The target was the UPF0102 protein KDJ68_07730 from Hyphomicrobiales, or possibly one domain of it: MTRAGDMRDESRQAAEGRGRTAEWKALALLVSKGYRPLARRWRCAAGELDLVVCRSRTLAFVEVKARADPDAAQAAITPRQQRRMATAAQVWLARNPAFAGYNMRFDAVFVVPRRLPRHLPDAFRP

The starting binder was a nanobody of 114 residues: QVQLVESGGGLVQAEGSLRLSCLVSGDTFSEYPLGWYRQAPGKQREFVARILSTGVTFYADSVRGRFTISKDNSKKTLYLQMGSLQPEDTAVYYCRLEFGKEYWGQGTQVTVSS

Every structure and binding outcome here was computed, and none was measured. Residues are numbered sequentially along each chain, not by an antibody scheme.

Let's begin with the site, which spanned a helical face, neighboring strands and loops, and the end of the target chain. The binder's CDR1 and CDR2 gathered around target Q90 on the helix. Binder F58 lay against target L93, P97 and A100, while binder R50 hydrogen-bonded to the backbone of target A100 and Y102.

In CDR3, binder R96 hydrogen-bonded to target N103, and binder F99 sat among mostly nonpolar target residues, including F61, M104 and F106. The end of that loop ran past target D122, R125 and P126. A script chose the mutations, making each candidate from the running best.

## Candidate 1

The first candidate combined P33->G, F58->W and R96->M, and by the model it was far less likely to bind than the start. Binder P33 had rested on target Q90 and M104, F58 had covered the patch around target P97, and R96 had bonded to target N103. The variant could not be placed reliably, so its new contacts were unknown, and the start remained the running best.

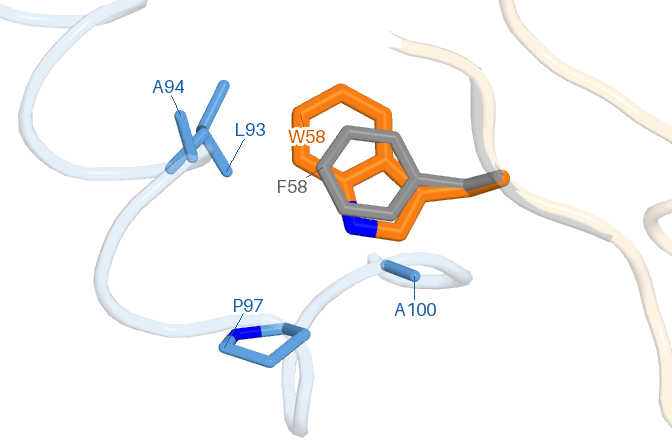
F58->W overlaid on the earlier pose, with the old side chain gray, the new one orange, and target L93, A94, P97 and A100 blue. Each close-up shows one of several predicted models, with close polar atoms joined by dashes; only those that persist from model to model count as bonds in the text.

## Candidate 2

E31->D, E98->D and K101->N together left the predicted chance of binding about the same. Binder D31 kept the hydrogen bond to target Q90, understandably, since it came from the binder's backbone. The shorter D98 only grazed target M104, and N101 only grazed target D122 and R125. These mutations were not kept.

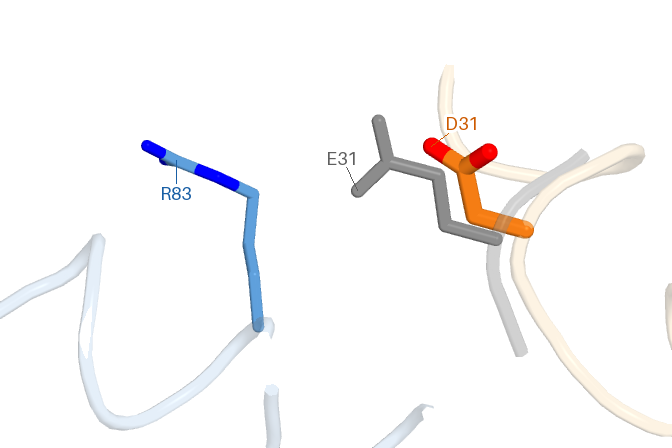
E31->D beside target R83.

## Candidate 3

With G100->S in CDR3, the model judged the nanobody more likely to bind. The glycine had hardly reached target P126, whereas serine settled against it. A small side chain may have filled a gap, or made the loop less flexible. This became the running best, and S100 was carried forward.

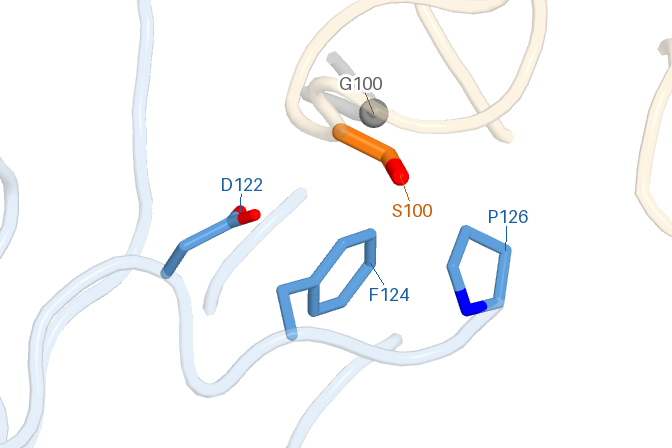
G100->S with target D122, F124 and P126.

## Candidate 4

Next came F58->G, F99->H and K101->L, which made binding far less likely in the model. Binder F58 had covered target L93, P97 and A100, binder F99 had nestled by target F61, F106 and F124, and K101 had touched target D122. No dependable pose emerged. Losing nonpolar contact in two places was a plausible cause, though no mutation was isolated.

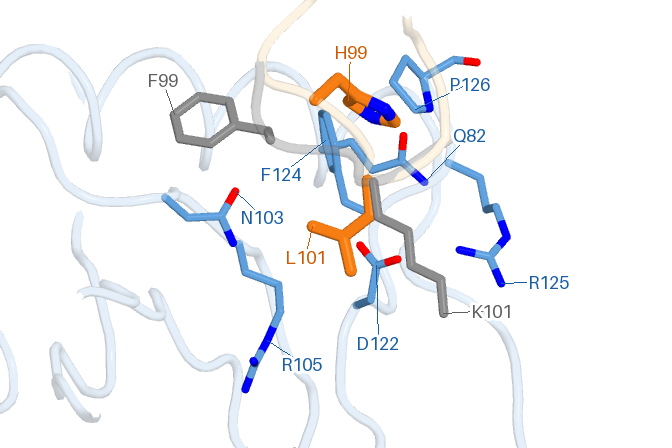
F99->H and K101->L overlaid on the earlier pose, near target R105, D122, F124 and R125.

## Candidate 5

R50->N, alone in CDR2, gave a candidate predicted to be far less likely to bind. Arginine had bonded to the backbone of target A100 and Y102 and leaned on target M104. Asparagine merely brushed A100, and binder P33 also lost contact with M104. Although asparagine can donate hydrogen bonds, it was probably too short to do so here.

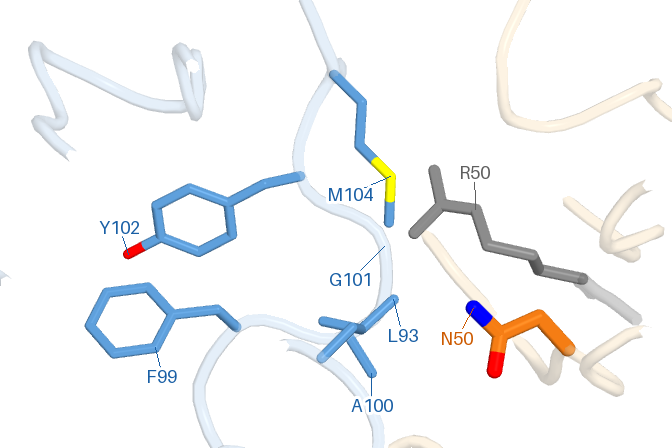
R50->N facing target A100, G101, Y102 and M104.

## Candidate 6

The model rated the combination of F58->I, E98->W and F99->L far less likely to bind. It removed the rings that had met target L93 and F106, and put a bulky tryptophan where glutamate had touched target M104. Without a trustworthy pose, the contacts could not tell us which change mattered.

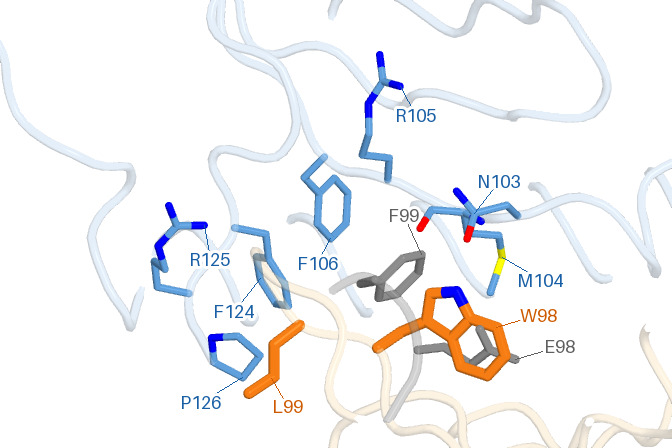
F99->L and E98->W overlaid on the earlier pose, near target M104, R105, F106 and F124.

## Candidate 7

After R50->L, F58->L and Y103->I, predicted binding was far less likely. The binder shifted, and none of the new side chains held a stable contact. Gone were R50's bonds to the target backbone, F58's contact around target P97, and binder Y103's contact with target P126. Nonpolar character alone apparently could not replace that set of interactions.

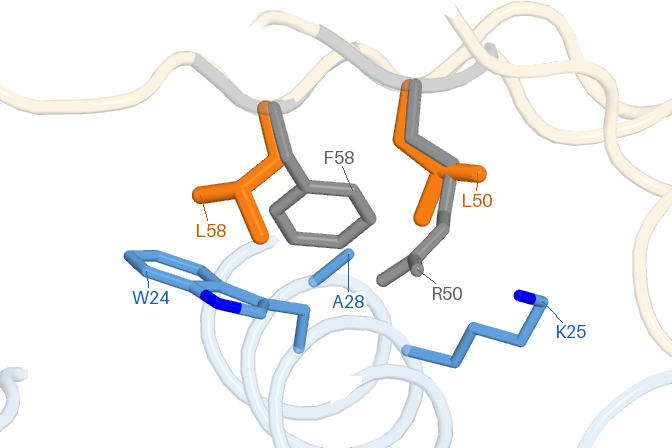
R50->L and F58->L, with the old binder overlaid on the new pose, near target W24, K25 and A28.

## Candidate 8

E31->Y, Y32->N and L52->Y made the nanobody far less likely to bind, by the model. Binder E31 had engaged target R83 and Q90, and Y32 had rested on target A86 and F124; their replacements made only glancing contacts. Binder Y52 still met target Q90, trading target A94 for L93, but binder R50 lost its bond to target Y102. The disturbance seemed to spread beyond the mutated positions.

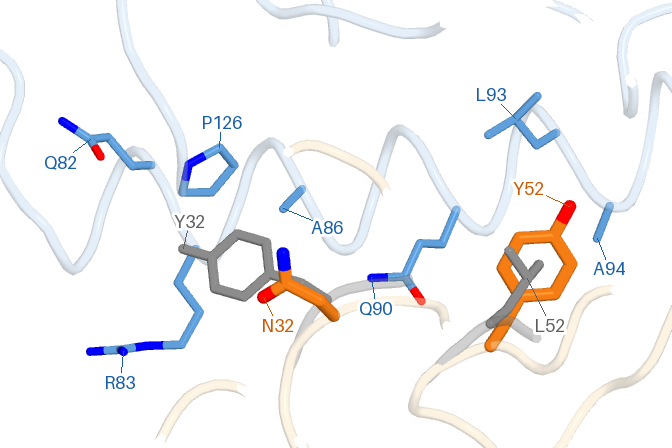
L52->Y and Y32->N with target A86, Q90, L93, A94 and P126.

## Candidate 9

F99->Y added a hydroxyl to the binder, and the model found binding far less likely. Tyrosine gained a hydrogen bond to the backbone of target A86 and reached target P126, but gave up target F61, A89, Q90 and F124. Several CDR1 contacts also disappeared. The polar tip probably kept the ring from seating in its nonpolar pocket, so a new hydrogen bond need not be a net gain.

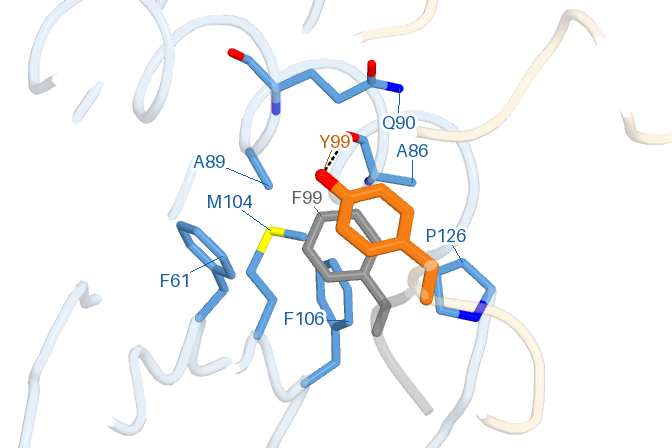
F99->Y among target F61, A86, A89, M104 and F106.

## Candidate 10

With S100->M, the candidate was about as likely to bind as the running best, by the model. Methionine extended serine's contact with target P126 to F124 and R125, while binder V2 gained contact with P126 and binder L97 lost it. Touching more surface brought no clear predicted benefit, and S100 stayed.

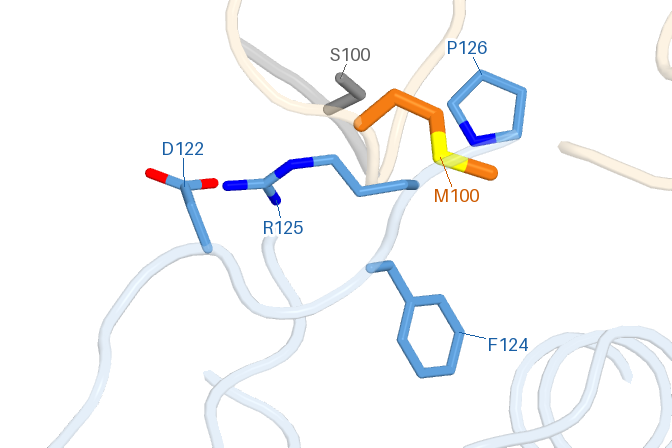
S100->M beside target D122, F124, R125 and P126.

## Candidate 11

R96->M, now on its own, left the nanobody far less likely to bind in the prediction. Arginine's hydrogen bond to target N103 vanished, and methionine found no lasting partner. The pose moved, and CDR1 lost contacts with target R83, M104 and P126. Methionine is long but lacks arginine's polar head, which suggested that the head helped position the binder.

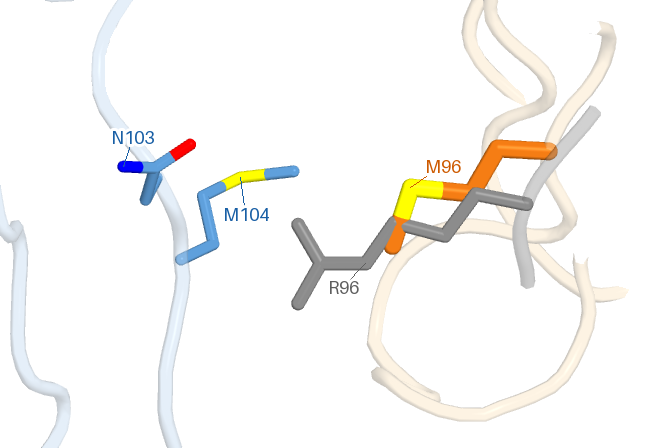
R96->M near target N103 and M104.

## Candidate 12

At the same position, R96->Y made modelled binding far less likely. Tyrosine neither kept the bond to target N103 nor formed a steady contact of its own. Contacts with target P126 were reshuffled, with binder Y32 and F99 gaining them and T28 and L97 losing them. A rigid ring presumably could not put its donor where flexible arginine had.

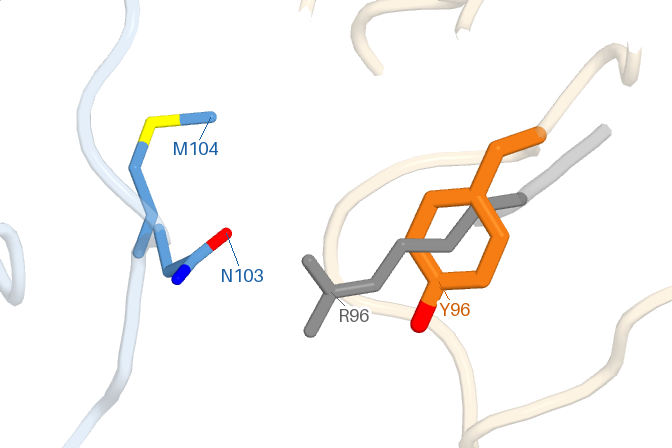
R96->Y near target N103 and M104.

## Candidate 13

Back in CDR2, R50->F was far less likely to bind, according to the model, which found no convincing arrangement for the complex. Phenylalanine's side chain cannot donate the hydrogen bonds that arginine had made to target A100 and Y102, and their loss was the likely explanation.

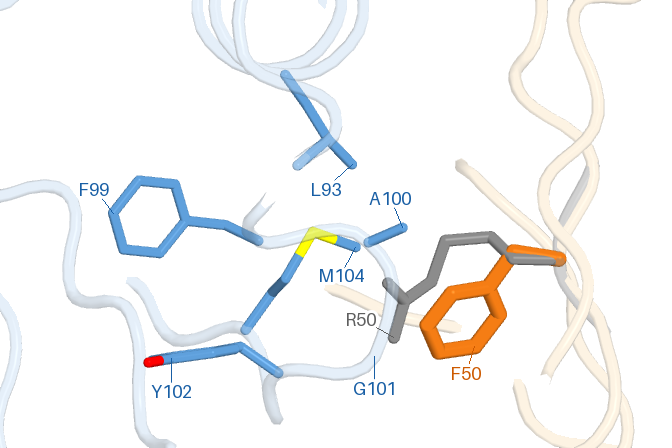
R50->F overlaid on the earlier pose, near target A100, Y102 and M104.

## Candidate 14

S53->A, K101->N and E102->R together made the nanobody more likely to bind, by the model. Binder A53 lost serine's side-chain bond to target Q90 but kept the backbone one. Where K101 had simply touched target D122, N101 bonded to it through the binder's backbone and also hydrogen-bonded to target N103.

Binder E102 had formed a salt bridge with target R125. R102 instead paired with target D122 and bonded to its backbone, despite lying near the positive R125. New hydrogen bonds also joined binder R96 to the target M104 backbone, binder S100 to target D122, and the backbones of binder F99 and target F106.

This suggested a better seated CDR3, though no single mutation could take the credit. All three were carried forward in the new running best.

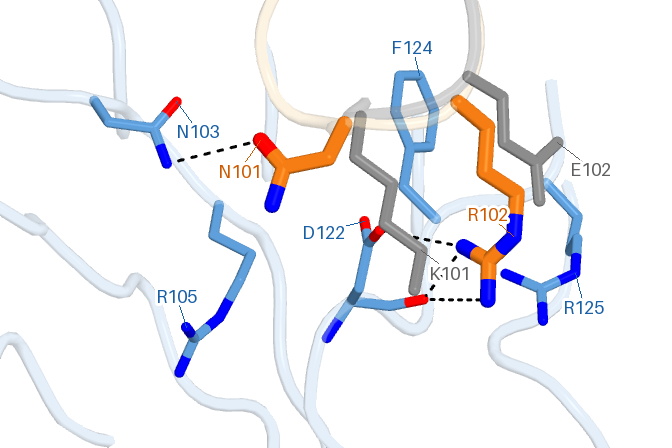
E102->R and K101->N with target N103, R105, D122, F124 and R125.

## Candidate 15

On that background, R50->Y was predicted to be far less likely to bind. No reliable pose was found to show its contacts. Tyrosine's lone hydroxyl was probably a poor substitute for arginine's branched head, which had bridged the backbone of target A100 and Y102.

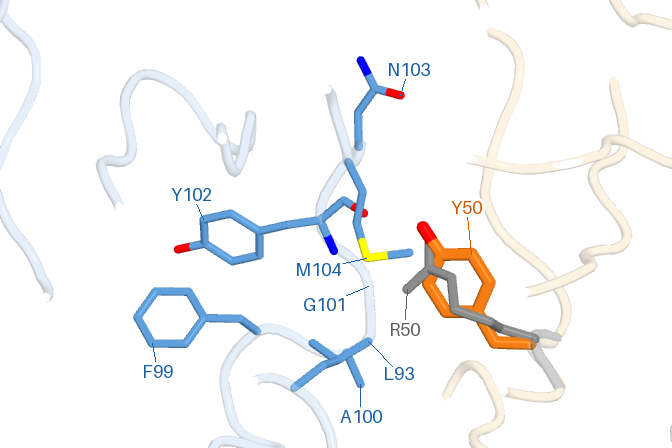
R50->Y overlaid on the earlier pose, near target A100, Y102, N103 and M104.

## Candidate 16

When L52->F, L97->M and F99->I came together, the computed likelihood of binding fell sharply. The original residues had met target Q90, target P126 and the pocket around target F106, respectively. All the replacements were nonpolar, so shape may have been the trouble, but the placement was too uncertain to say where.

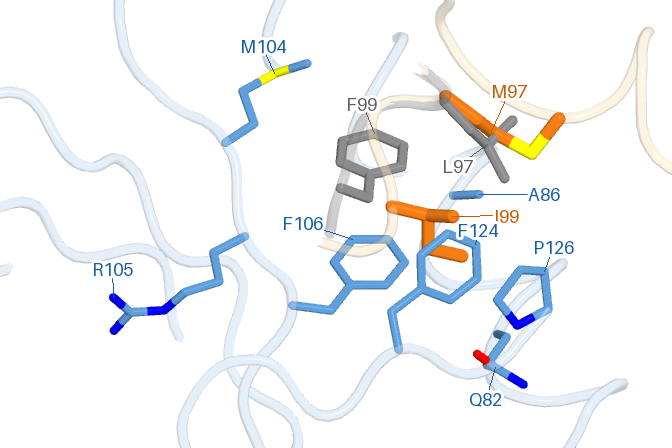
F99->I and L97->M overlaid on the earlier pose, near target M104, F106, F124 and P126.

## Candidate 17

L52->P, A53->D and E98->A produced a candidate far less likely to bind, by the model. Binder L52 and A53 had both engaged target Q90, and E98 had lain against target M104. Proline may have distorted CDR2, or aspartate's charge may have been unwelcome, but with no secure pose these remained guesses.

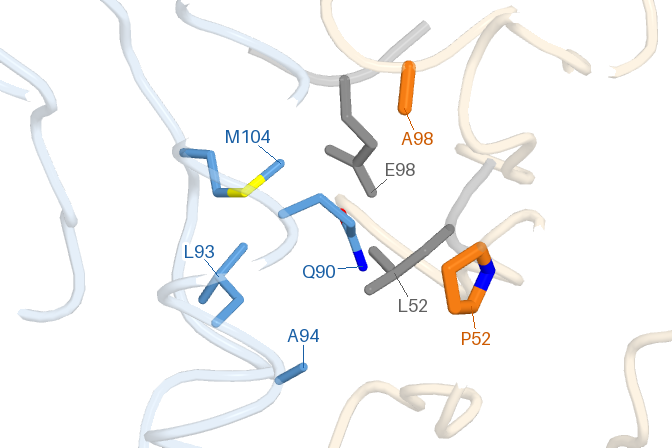
L52->P and E98->A with target Q90, L93, A94 and M104.

## Candidate 18

F99->L by itself left the modelled likelihood of binding essentially unchanged. Leucine retained contact with target F61, A86, M104 and F124, and kept the backbone bond to target F106, though it no longer packed against A89, Q90 or F106. The pocket therefore seemed not to require an aromatic ring, at least on this background. The running best kept phenylalanine.

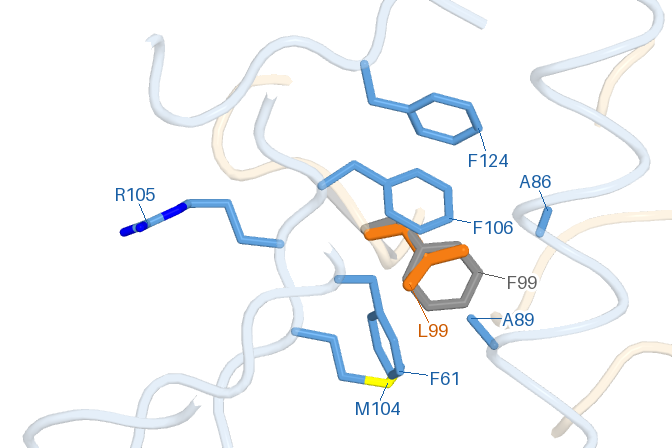
F99->L among target F61, A86, M104, F106 and F124.

## Candidate 19

With R50->V, A53->Y and Y103->N, the model considered binding far less likely. Valine could not supply arginine's bonds to the target backbone, tyrosine added bulk beside target Q90, and asparagine replaced a ring that had rested on target P126. No credible pose resulted. Losing R50 might have sufficed, judging by the single mutations there, but this candidate did not separate the effects.

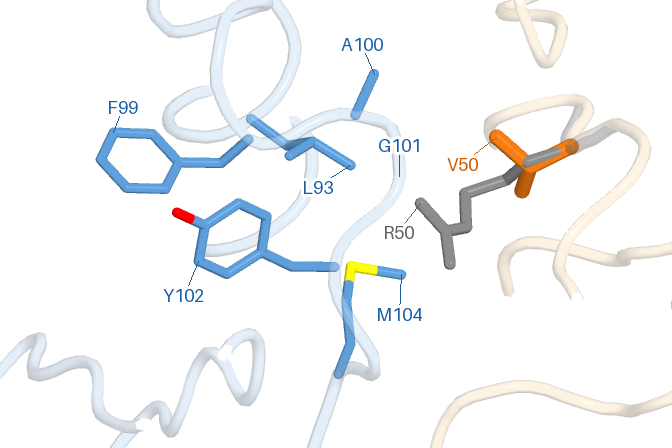
R50->V overlaid on the earlier pose, near target A100, Y102 and M104.

## What the predictions favored

The overall best was candidate 14, carrying S53->A, G100->S, K101->N and E102->R. By the model it was far more likely to bind than the start, and its interface was predicted with confidence.

Its sequence was: QVQLVESGGGLVQAEGSLRLSCLVSGDTFSEYPLGWYRQAPGKQREFVARILATGVTFYADSVRGRFTISKDNSKKTLYLQMGSLQPEDTAVYYCRLEFSNRYWGQGTQVTVSS

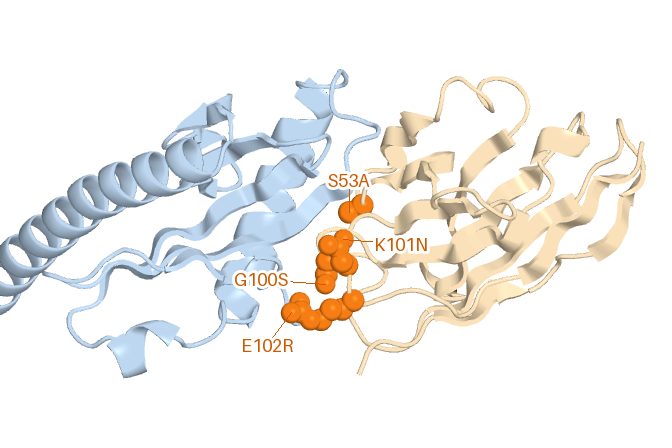
The whole final complex, with the target pale blue, the binder pale orange, and side chains that differ from the start as orange spheres.

So what did this target want from a binder? The predictions favored long hydrogen-bond donors at two positions: R50, reaching the backbone of target A100 and Y102, and R96, reaching target N103 and the M104 backbone. At binder position 99, they favored a nonpolar side chain, phenylalanine or leucine, fitted against target F61, M104 and F124.

Around those anchors, they preferred serine to glycine at binder position 100, with methionine doing about as well as serine when tried. They also favored A53, N101 and R102 as a set, with CDR3 forming a polar network around target N103 and D122. Binder Y32, P33, L52 and F58 lined the helix and nearby loops, and seemed worth keeping, though they were only ever mutated alongside other positions.

The changes to avoid, by these predictions, were replacing R50 or R96, putting a polar group into the pocket at binder position 99, and reshaping several of the binder's packing residues at once.